The starting design was an 84-residue helical minibinder set against an IPT/TIG domain of human Plexin-A3.

Target sequence: PRITQIHPLVGPKEGGTRVTIVGENLGLLSREVGLRVAGVRCNSIPAEYISAERIVCEMEESLVPSPPPGPVELCVGDCSADFRTQSEQVYSFV

Starting design: SSPEERAREREFVRLYRRYRKTPEYRRNKRIALRGYRRLQKSPAYQREVAAAGGDNERLKAIFVKHSPRGVELERRAIARLRAQ

The predicted pose of the binder on its target:
């Protein structure tokens, strides 16, 4: 898998942001894809899944009051080394 | 960071953990999410975001400018818990 773009780059730490992840070979089924955005779980939305090039996920709430910024981390299946990737863009909390 | 700064951070983390379990947190979270969803559809916000060119510090400032209430609600809630 490979991530080429993420949107948006900022959102509230309380969660609920729908983050769009664009790339290649991101997985065929939403249930096979694990996503974390800046370390926070982001749950893929099956109804928004269109192809292996675009995934939408909904952010869970942060457990800490000042979560650090970080990349999107994506894994497919068992998250073995060949099935993991991260974005070059960074997501920030407000 | 000094010992005093670390102590303040530990206290804040403890209070935030308590805050997250309160009805006030659930209400404030709902307010924040509704505001955020409206903001994402606002042409003024969209124009400012586009102008920021992927600069996360500018994007954060734009977010706060258009949604300052969430930060204040959290501050008030934490202050209330600390006073207990």
């Amino acid at each position: 898998p490979r991530i080429t773009q993420i949107h948006p780059l900022v959102g509230p730490k309380e969660g609920g942001t729908r983050v769009t992840i664009v790339g290649e070979n991101l997985g065929l089924l939403s249930r096979e894809v694990g996503l974390r955005v800046a370390g926070v779980r982001c749950n893929s939305i099956p109804a928004e899944y269109i192809s292996a090039e675009r995934i939408v996920c909904e952010m869970e709430e942060s457990l800490v009051p000042s979560p650090p910024p970080g990349p999107v981390e994506l894994c497919v299946g068992d998250c073995s080394a060949d099935f993991r990737t991260q974005s070059e863009q960074v997501y920030s909390f407000v | 960071s000094s010992p005093e700064e670390r102590a303040r951070e530990r206290e804040f983390v403890r209070l935030y953990r308590r805050y997250r379990k309160t009805p006030e947190y659930r209400r404030n979270k709902r307010i924040a999410l509704r505001g955020y969803r409206r903001l994402q559809k606002s042409p003024a916000y969209q124009r400012e975001v586009a102008a920021a060119g992927g600069d996360n510090e500018r994007l954060k400032a734009i977010f706060v400018k258009h949604s300052p209430r969430g930060v204040e609600l959290e501050r008030r809630a934490i202050a209330r818990l600390r006073a207990q």

The binder's first helix lay along the target loop from Glu61 to Pro65, and its second crossed the stretch from Pro12 to Thr17 while also reaching Glu61. Helix 4 covered the target around Leu9, Val10, Ser92 and Val94, and helix 5 made a salt bridge to target Lys13.

All structures and outcomes here were predicted by a model, and none was tested in the laboratory. Each candidate was made from, and compared with, the parent sequence, meaning the best design up to that point.

## Candidate 1

Changing glycine 54 to asparagine added a side chain to a binder loop that only grazed target Leu9. The candidate ranked slightly better and became the parent sequence. Asn54 rested against target Leu9 and hydrogen-bonded to Gln89, probably extending the edge of the interface.

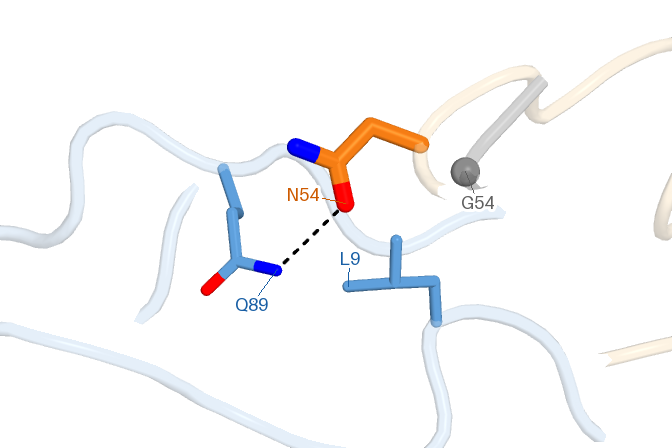
Glycine 54 (gray) to asparagine (orange), with target Leu9 and Gln89 in blue. Throughout, dashed lines are the polar contacts of just the one model drawn; the description keeps to bonds found in a majority of the models.

## Candidate 2

Arginine 26 to lysine altered a helix 2 residue with no lasting target contact. It probably ranked worse and was dropped. Lys26 made no contact either, and helix 1 lost some packing against target Leu63, Val64 and Pro65, for no evident reason.

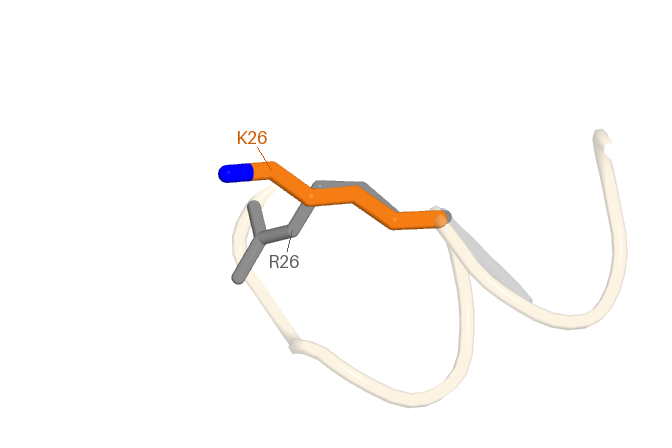
Arginine 26 to lysine, with no target residue near enough to show.

## Candidate 3

In helix 2, leucine 33 to histidine replaced a side chain lying against target Gly16. The ranking was essentially unchanged, and leucine stayed. His33 met the same glycine, suggesting that either side chain could cover it, while helix 1 rearranged its contacts.

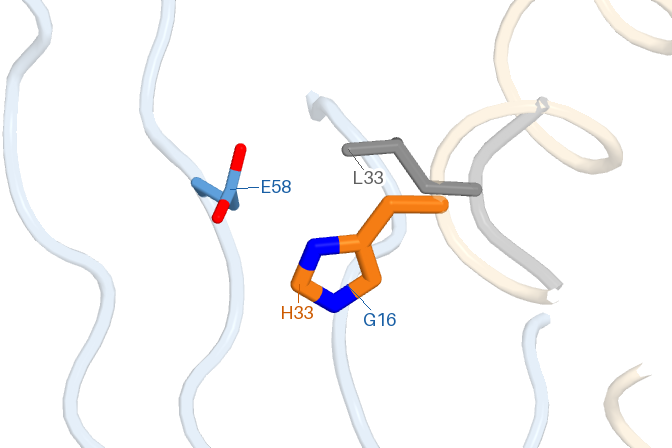
Leucine 33 to histidine near target Gly16 and Glu58, with the old binder overlaid on the new pose.

## Candidate 4

Tyrosine 25 to asparagine removed a helix 2 ring that leaned on target Glu14 and Glu61 and hydrogen-bonded to the latter. This ranked far worse and was discarded. Asn25 had no stable contact with the target; although polar, it was probably too short to reach Glu61.

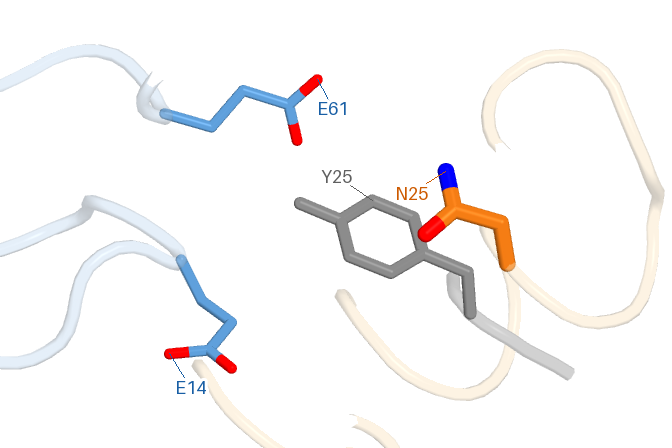
Tyrosine 25 to asparagine, with target Glu14 and Glu61.

## Candidate 5

Valine 13 to glutamine changed a helix 1 residue that touched target Pro65. The candidate ranked slightly worse, so valine remained. Gln13 still met the proline, but other packing was lost, including that of binder Tyr16 with target Val64. A compact nonpolar side chain may have suited this hydrophobic patch better.

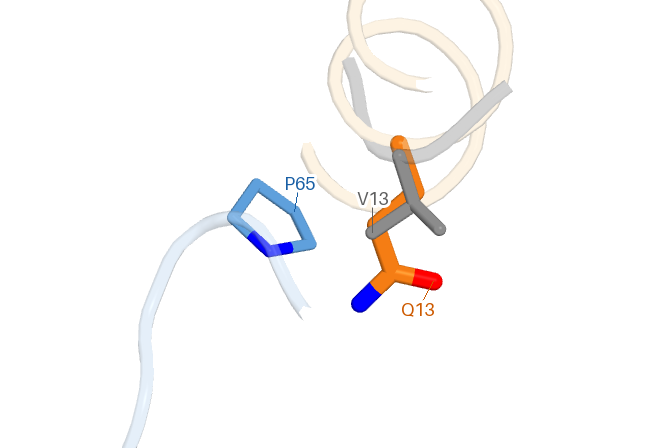
Valine 13 to glutamine beside target Pro65.

## Candidate 6

Three substitutions came together: lysine 29 to proline, tyrosine 36 to phenylalanine and glutamate 74 to leucine. Lys29 had touched target Glu14 and paired with Glu61. Tyr36 had hydrogen-bonded to the target's Val10 backbone and covered Gly11, Pro12 and Thr17, while Glu74 had paired with target Lys13, close to the like charge of Glu14.

The combination ranked far worse and was rejected. The binder could no longer be placed reliably. Proline may have disrupted helix 2, and the salt bridges and the tyrosine hydroxyl were removed too, so no single cause could be assigned.

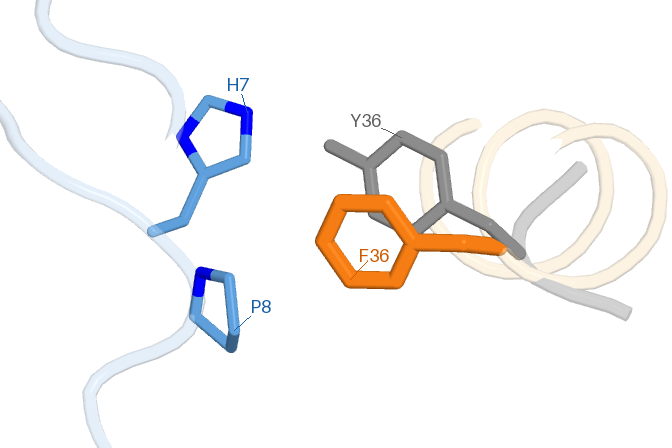
Tyrosine 36 to phenylalanine with target His7 and Pro8, the old binder overlaid on the new pose.

## Candidate 7

Phenylalanine 12 to leucine trimmed a helix 1 side chain resting on target Pro65. Ranking slightly better, this became the parent sequence. Leu12 kept that contact, and binder Tyr16 now reached target Leu63 as well. The smaller residue perhaps let the helix settle against the loop.

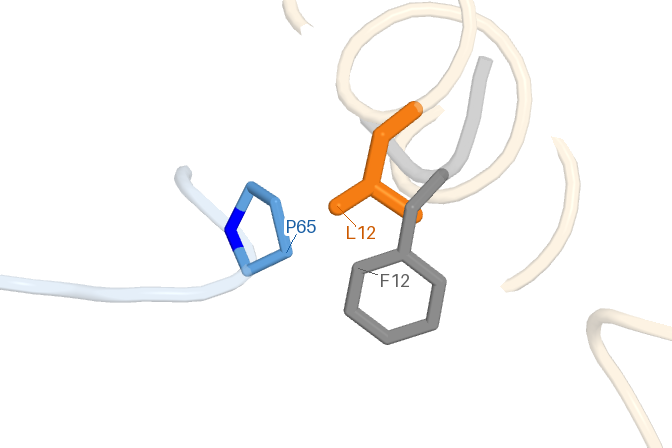
Phenylalanine 12 to leucine beside target Pro65.

## Candidate 8

Glutamate 72 to arginine reversed a charge on helix 5, at a site with no persistent target contact. The candidate ranked about level and was not kept. Arg72 also stayed clear of the target, which likely explained the indifference.

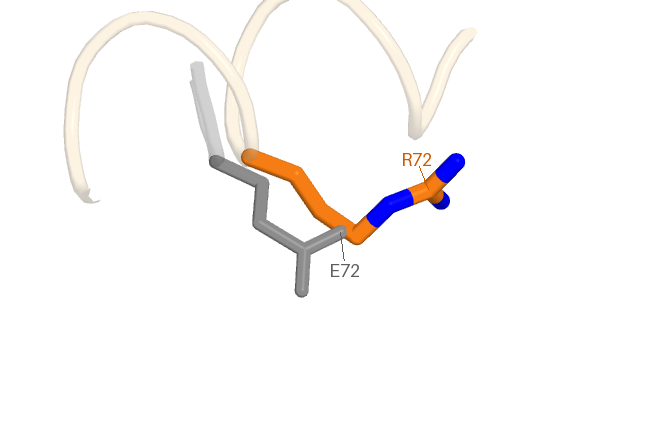
Glutamate 72 to arginine, with no target residue close enough to draw.

## Candidate 9

The opposite reversal, arginine 14 to glutamate, fell on a helix 1 position that did not engage the target. The ranking hardly moved, and arginine was retained. The glutamate found no partner, and a new hydrogen bond from binder Arg20 to the target's Ser62 backbone brought no apparent benefit.

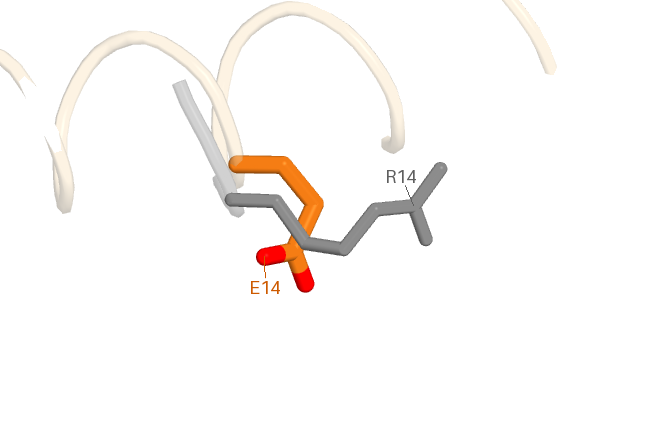
Binder arginine 14 to glutamate, with no target residue in range.

## Candidate 10

This candidate combined arginine 20 to glutamine, arginine 27 to lysine and asparagine 54 to aspartate. Arg20 had formed a salt bridge with target Glu61 and touched Leu63, Arg27 had no regular partner, and Asn54 had contacted target Leu9 and Gln89.

Together they ranked slightly better, and all three entered the parent sequence. Gln20 hydrogen-bonded to the target's Ser62 backbone, Lys27 remained free, and Asp54 kept the asparagine's contacts while adding packing against target Gln89. Binder Arg69 also gained a salt bridge to target Glu14. The gain could not be credited to any one substitution.

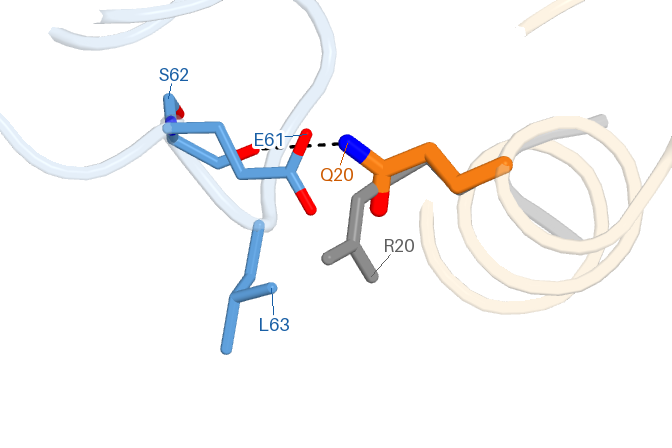
Arginine 20 to glutamine, with target Glu61, Ser62 and Leu63.

## Candidate 11

Glutamine 20 to arginine restored the original residue where glutamine had bonded to the target's Ser62 backbone. It ranked about the same, leaving Gln20 in place. Arg20 kept that bond and recovered its salt bridge to target Glu61 and its contact with Leu63. An extra charge pair thus did not guarantee progress, and the preceding gain probably owed little to position 20.

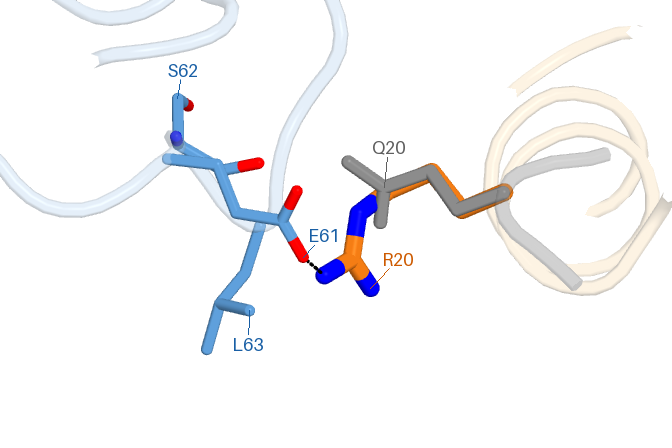
Glutamine 20 to arginine, with target Glu61, Ser62 and Leu63.

## Candidate 12

Tyrosine 25 to histidine put a smaller ring where tyrosine had met target Glu14 and Glu61. No clear change in rank followed, and tyrosine stayed. His25 lost the Glu14 contact but still lay against Glu61 and hydrogen-bonded to it. Unlike asparagine, it seemed to preserve what mattered most here.

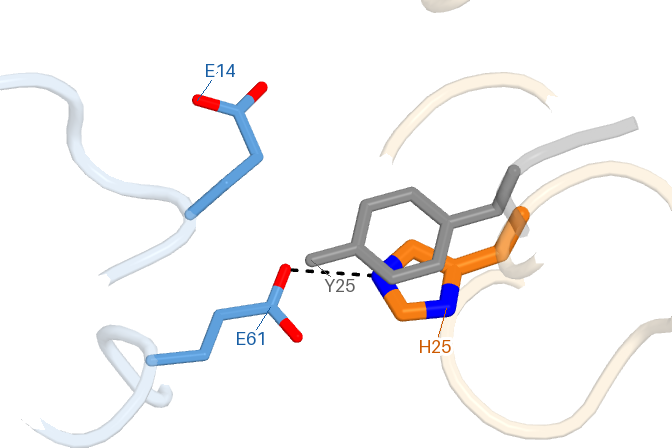
Tyrosine 25 to histidine, with target Glu14 and Glu61.

## Candidate 13

Leucine 12 to tyrosine, glutamine 20 to tyrosine and tyrosine 25 to lysine were made at once. On the target, Leu12 had touched Pro65, Gln20 the Ser62 backbone, and Tyr25 both Glu14 and Glu61.

The candidate ranked on a par with the parent sequence and was not adopted. Tyr12 still met target Pro65, Lys25 formed a salt bridge with target Glu61, and Tyr20 hydrogen-bonded to that glutamate while lying against it and Leu63. The level result could have hidden offsetting effects.

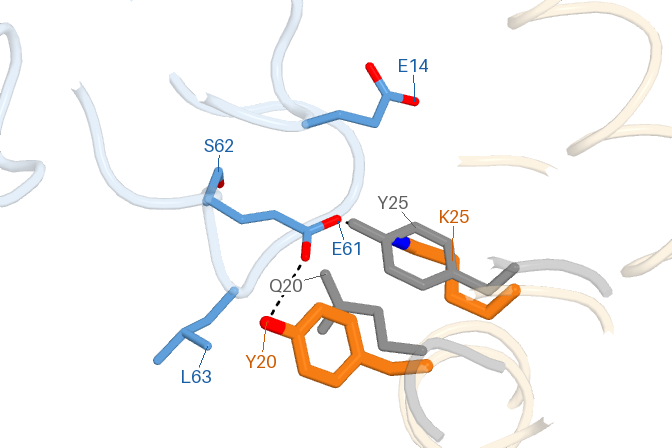
Glutamine 20 to tyrosine and tyrosine 25 to lysine, with target Glu14, Glu61, Ser62 and Leu63.

## Candidate 14

On helix 3, tyrosine 45 to tryptophan enlarged a residue that only brushed target Val10. The result ranked far worse and was set aside. Trp45 held no target contact, the binder shifted, and binder Tyr16 lost its packing against target Lys13 and Leu63, though it gained a hydrogen bond to Lys13. The bulkier ring may have disturbed the arrangement of the binder's own helices.

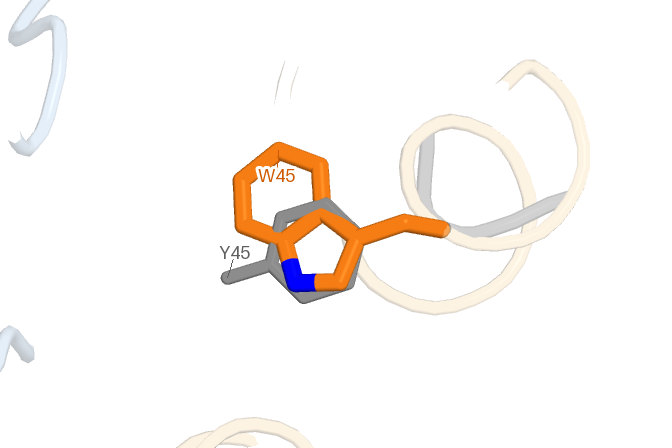
Tyrosine 45 to tryptophan, with the old binder overlaid on the new pose and no target residue near enough to show.

## Candidate 15

Tyrosine 25 to lysine was next made alone, removing the ring beside target Glu14 and Glu61. It ranked worse, and the parent sequence stood. Lys25 again formed a salt bridge with target Glu61, apparently a poor replacement for a hydrogen-bonding ring. The accompanying substitutions in candidate 13 had probably compensated, plausibly through the Tyr20 ring against that same glutamate.

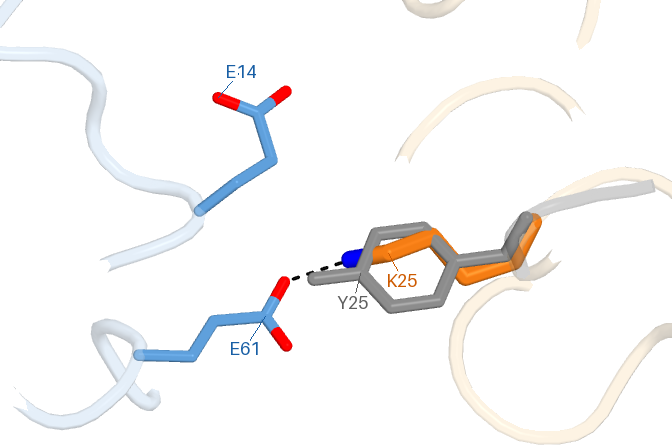
Tyrosine 25 to lysine, with target Glu14 and Glu61.

## Candidate 16

Asparagine 56 to leucine replaced a helix 4 amide that hydrogen-bonded to target Ser92 and to the backbone of Leu9 and Val90. This candidate ranked far worse and went no further. Leu56 only skimmed target Leu9, Val10 and Ser92. Leucine is similar in size, but its side chain cannot form hydrogen bonds, so a precise anchor was probably lost.

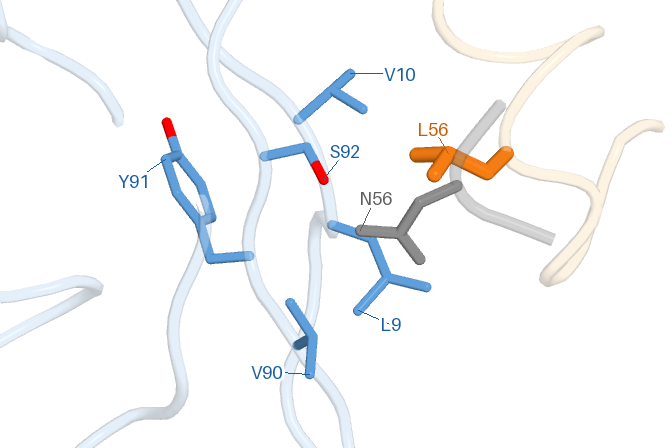
Asparagine 56 to leucine, with target Leu9, Val10, Val90, Tyr91 and Ser92.

## Candidate 17

Phenylalanine 63 to tyrosine added a hydroxyl to a helix 4 ring lying on target Val94. It ranked slightly better and was carried forward. Tyr63 kept that contact without making a hydrogen bond to the target. Binder Lys29 gained one to the target's Glu14 backbone while binder Tyr36 lost one to Thr17, so the contacts offered no clear explanation.

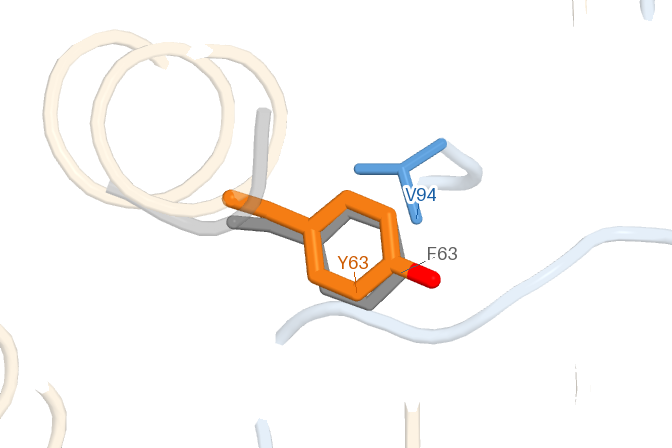
Phenylalanine 63 to tyrosine beside target Val94.

## Candidate 18

Lysine 60 to valine shortened a helix 4 side chain that stretched across target Ser92 and Val94. The candidate ranked far worse, so lysine was kept. No dependable binding position emerged. Valine probably lacked the reach of lysine's long carbon chain, and its branching near the backbone is also less suited to a helix.

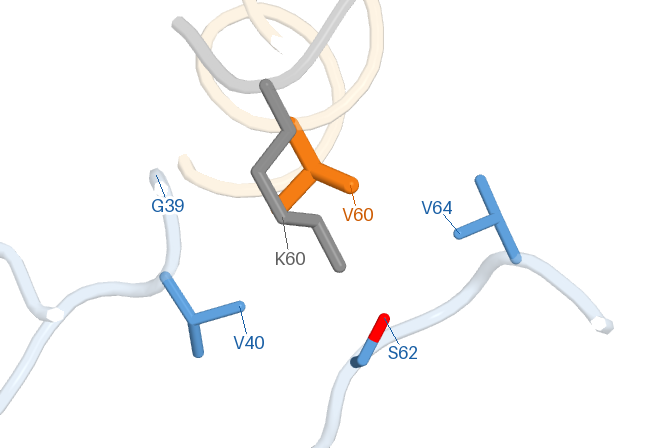
Lysine 60 to valine with target Gly39, Val40, Ser62 and Val64, the old binder overlaid on the new pose.

## Candidate 19

Leucine 12 to methionine came with lysine 29 to asparagine and tyrosine 36 to glutamine. Leu12 by then only grazed target Pro65, whereas Lys29 engaged target Glu14 and Glu61, and Tyr36 covered target Pro12 and Thr17.

The trio ranked far worse and was rejected. The binder's placement became uncertain, as in candidate 6, which had also changed positions 29 and 36. That implicated the helix 2 contacts, although neither position was tested alone.

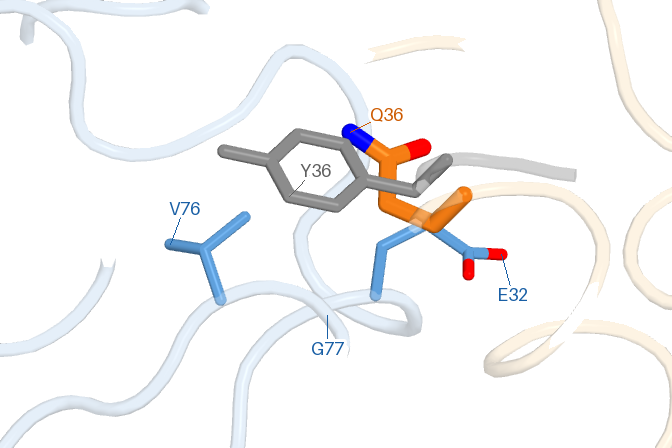
Tyrosine 36 to glutamine with target Glu32, Val76 and Gly77, the old binder overlaid on the new pose.

## The final design

Candidate 17 was the best overall: SSPEERARERELVRLYRRYQKTPEYRKNKRIALRGYRRLQKSPAYQREVAAAGDDNERLKAIYVKHSPRGVELERRAIARLRAQ

It carried phenylalanine 12 to leucine, arginine 20 to glutamine, arginine 27 to lysine, glycine 54 to aspartate and phenylalanine 63 to tyrosine. Each accepted step had been slight, yet the design ranked far better than the start, and its interface was predicted with confidence.

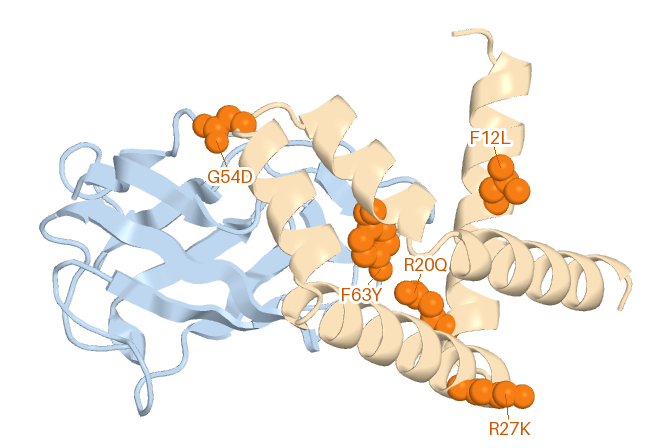
The final complex, with the target in pale blue, the binder in pale orange and side chains that differ from the start as orange spheres.

## What the predictions favored

On helix 4, the predictions favored an asparagine at 56 to hydrogen-bond with the target backbone and Ser92, a long side chain such as lysine at 60 across target Ser92 and Val94, and tyrosine, narrowly over phenylalanine, at 63. In the preceding loop, they favored a small polar residue at 54 reaching target Gln89.

Facing target Glu61, they preferred a hydrogen-bonding ring at binder position 25, either tyrosine or histidine, to a positive charge alone. Binder Lys29 against the target's glutamates and Tyr36 over target Pro12 also appeared worth preserving, though that evidence came only from combined substitutions. Near target Val64 and Pro65, modest nonpolar residues at binder positions 12 and 13 had a slight edge, while position 20 accepted glutamine or arginine.

The changes to avoid were a short side chain at 25, a nonpolar one at 56, valine at 60, tryptophan at 45 and replacing 29 and 36 together. Reversing charges away from the interface, at binder positions 14 and 72, offered no predicted advantage.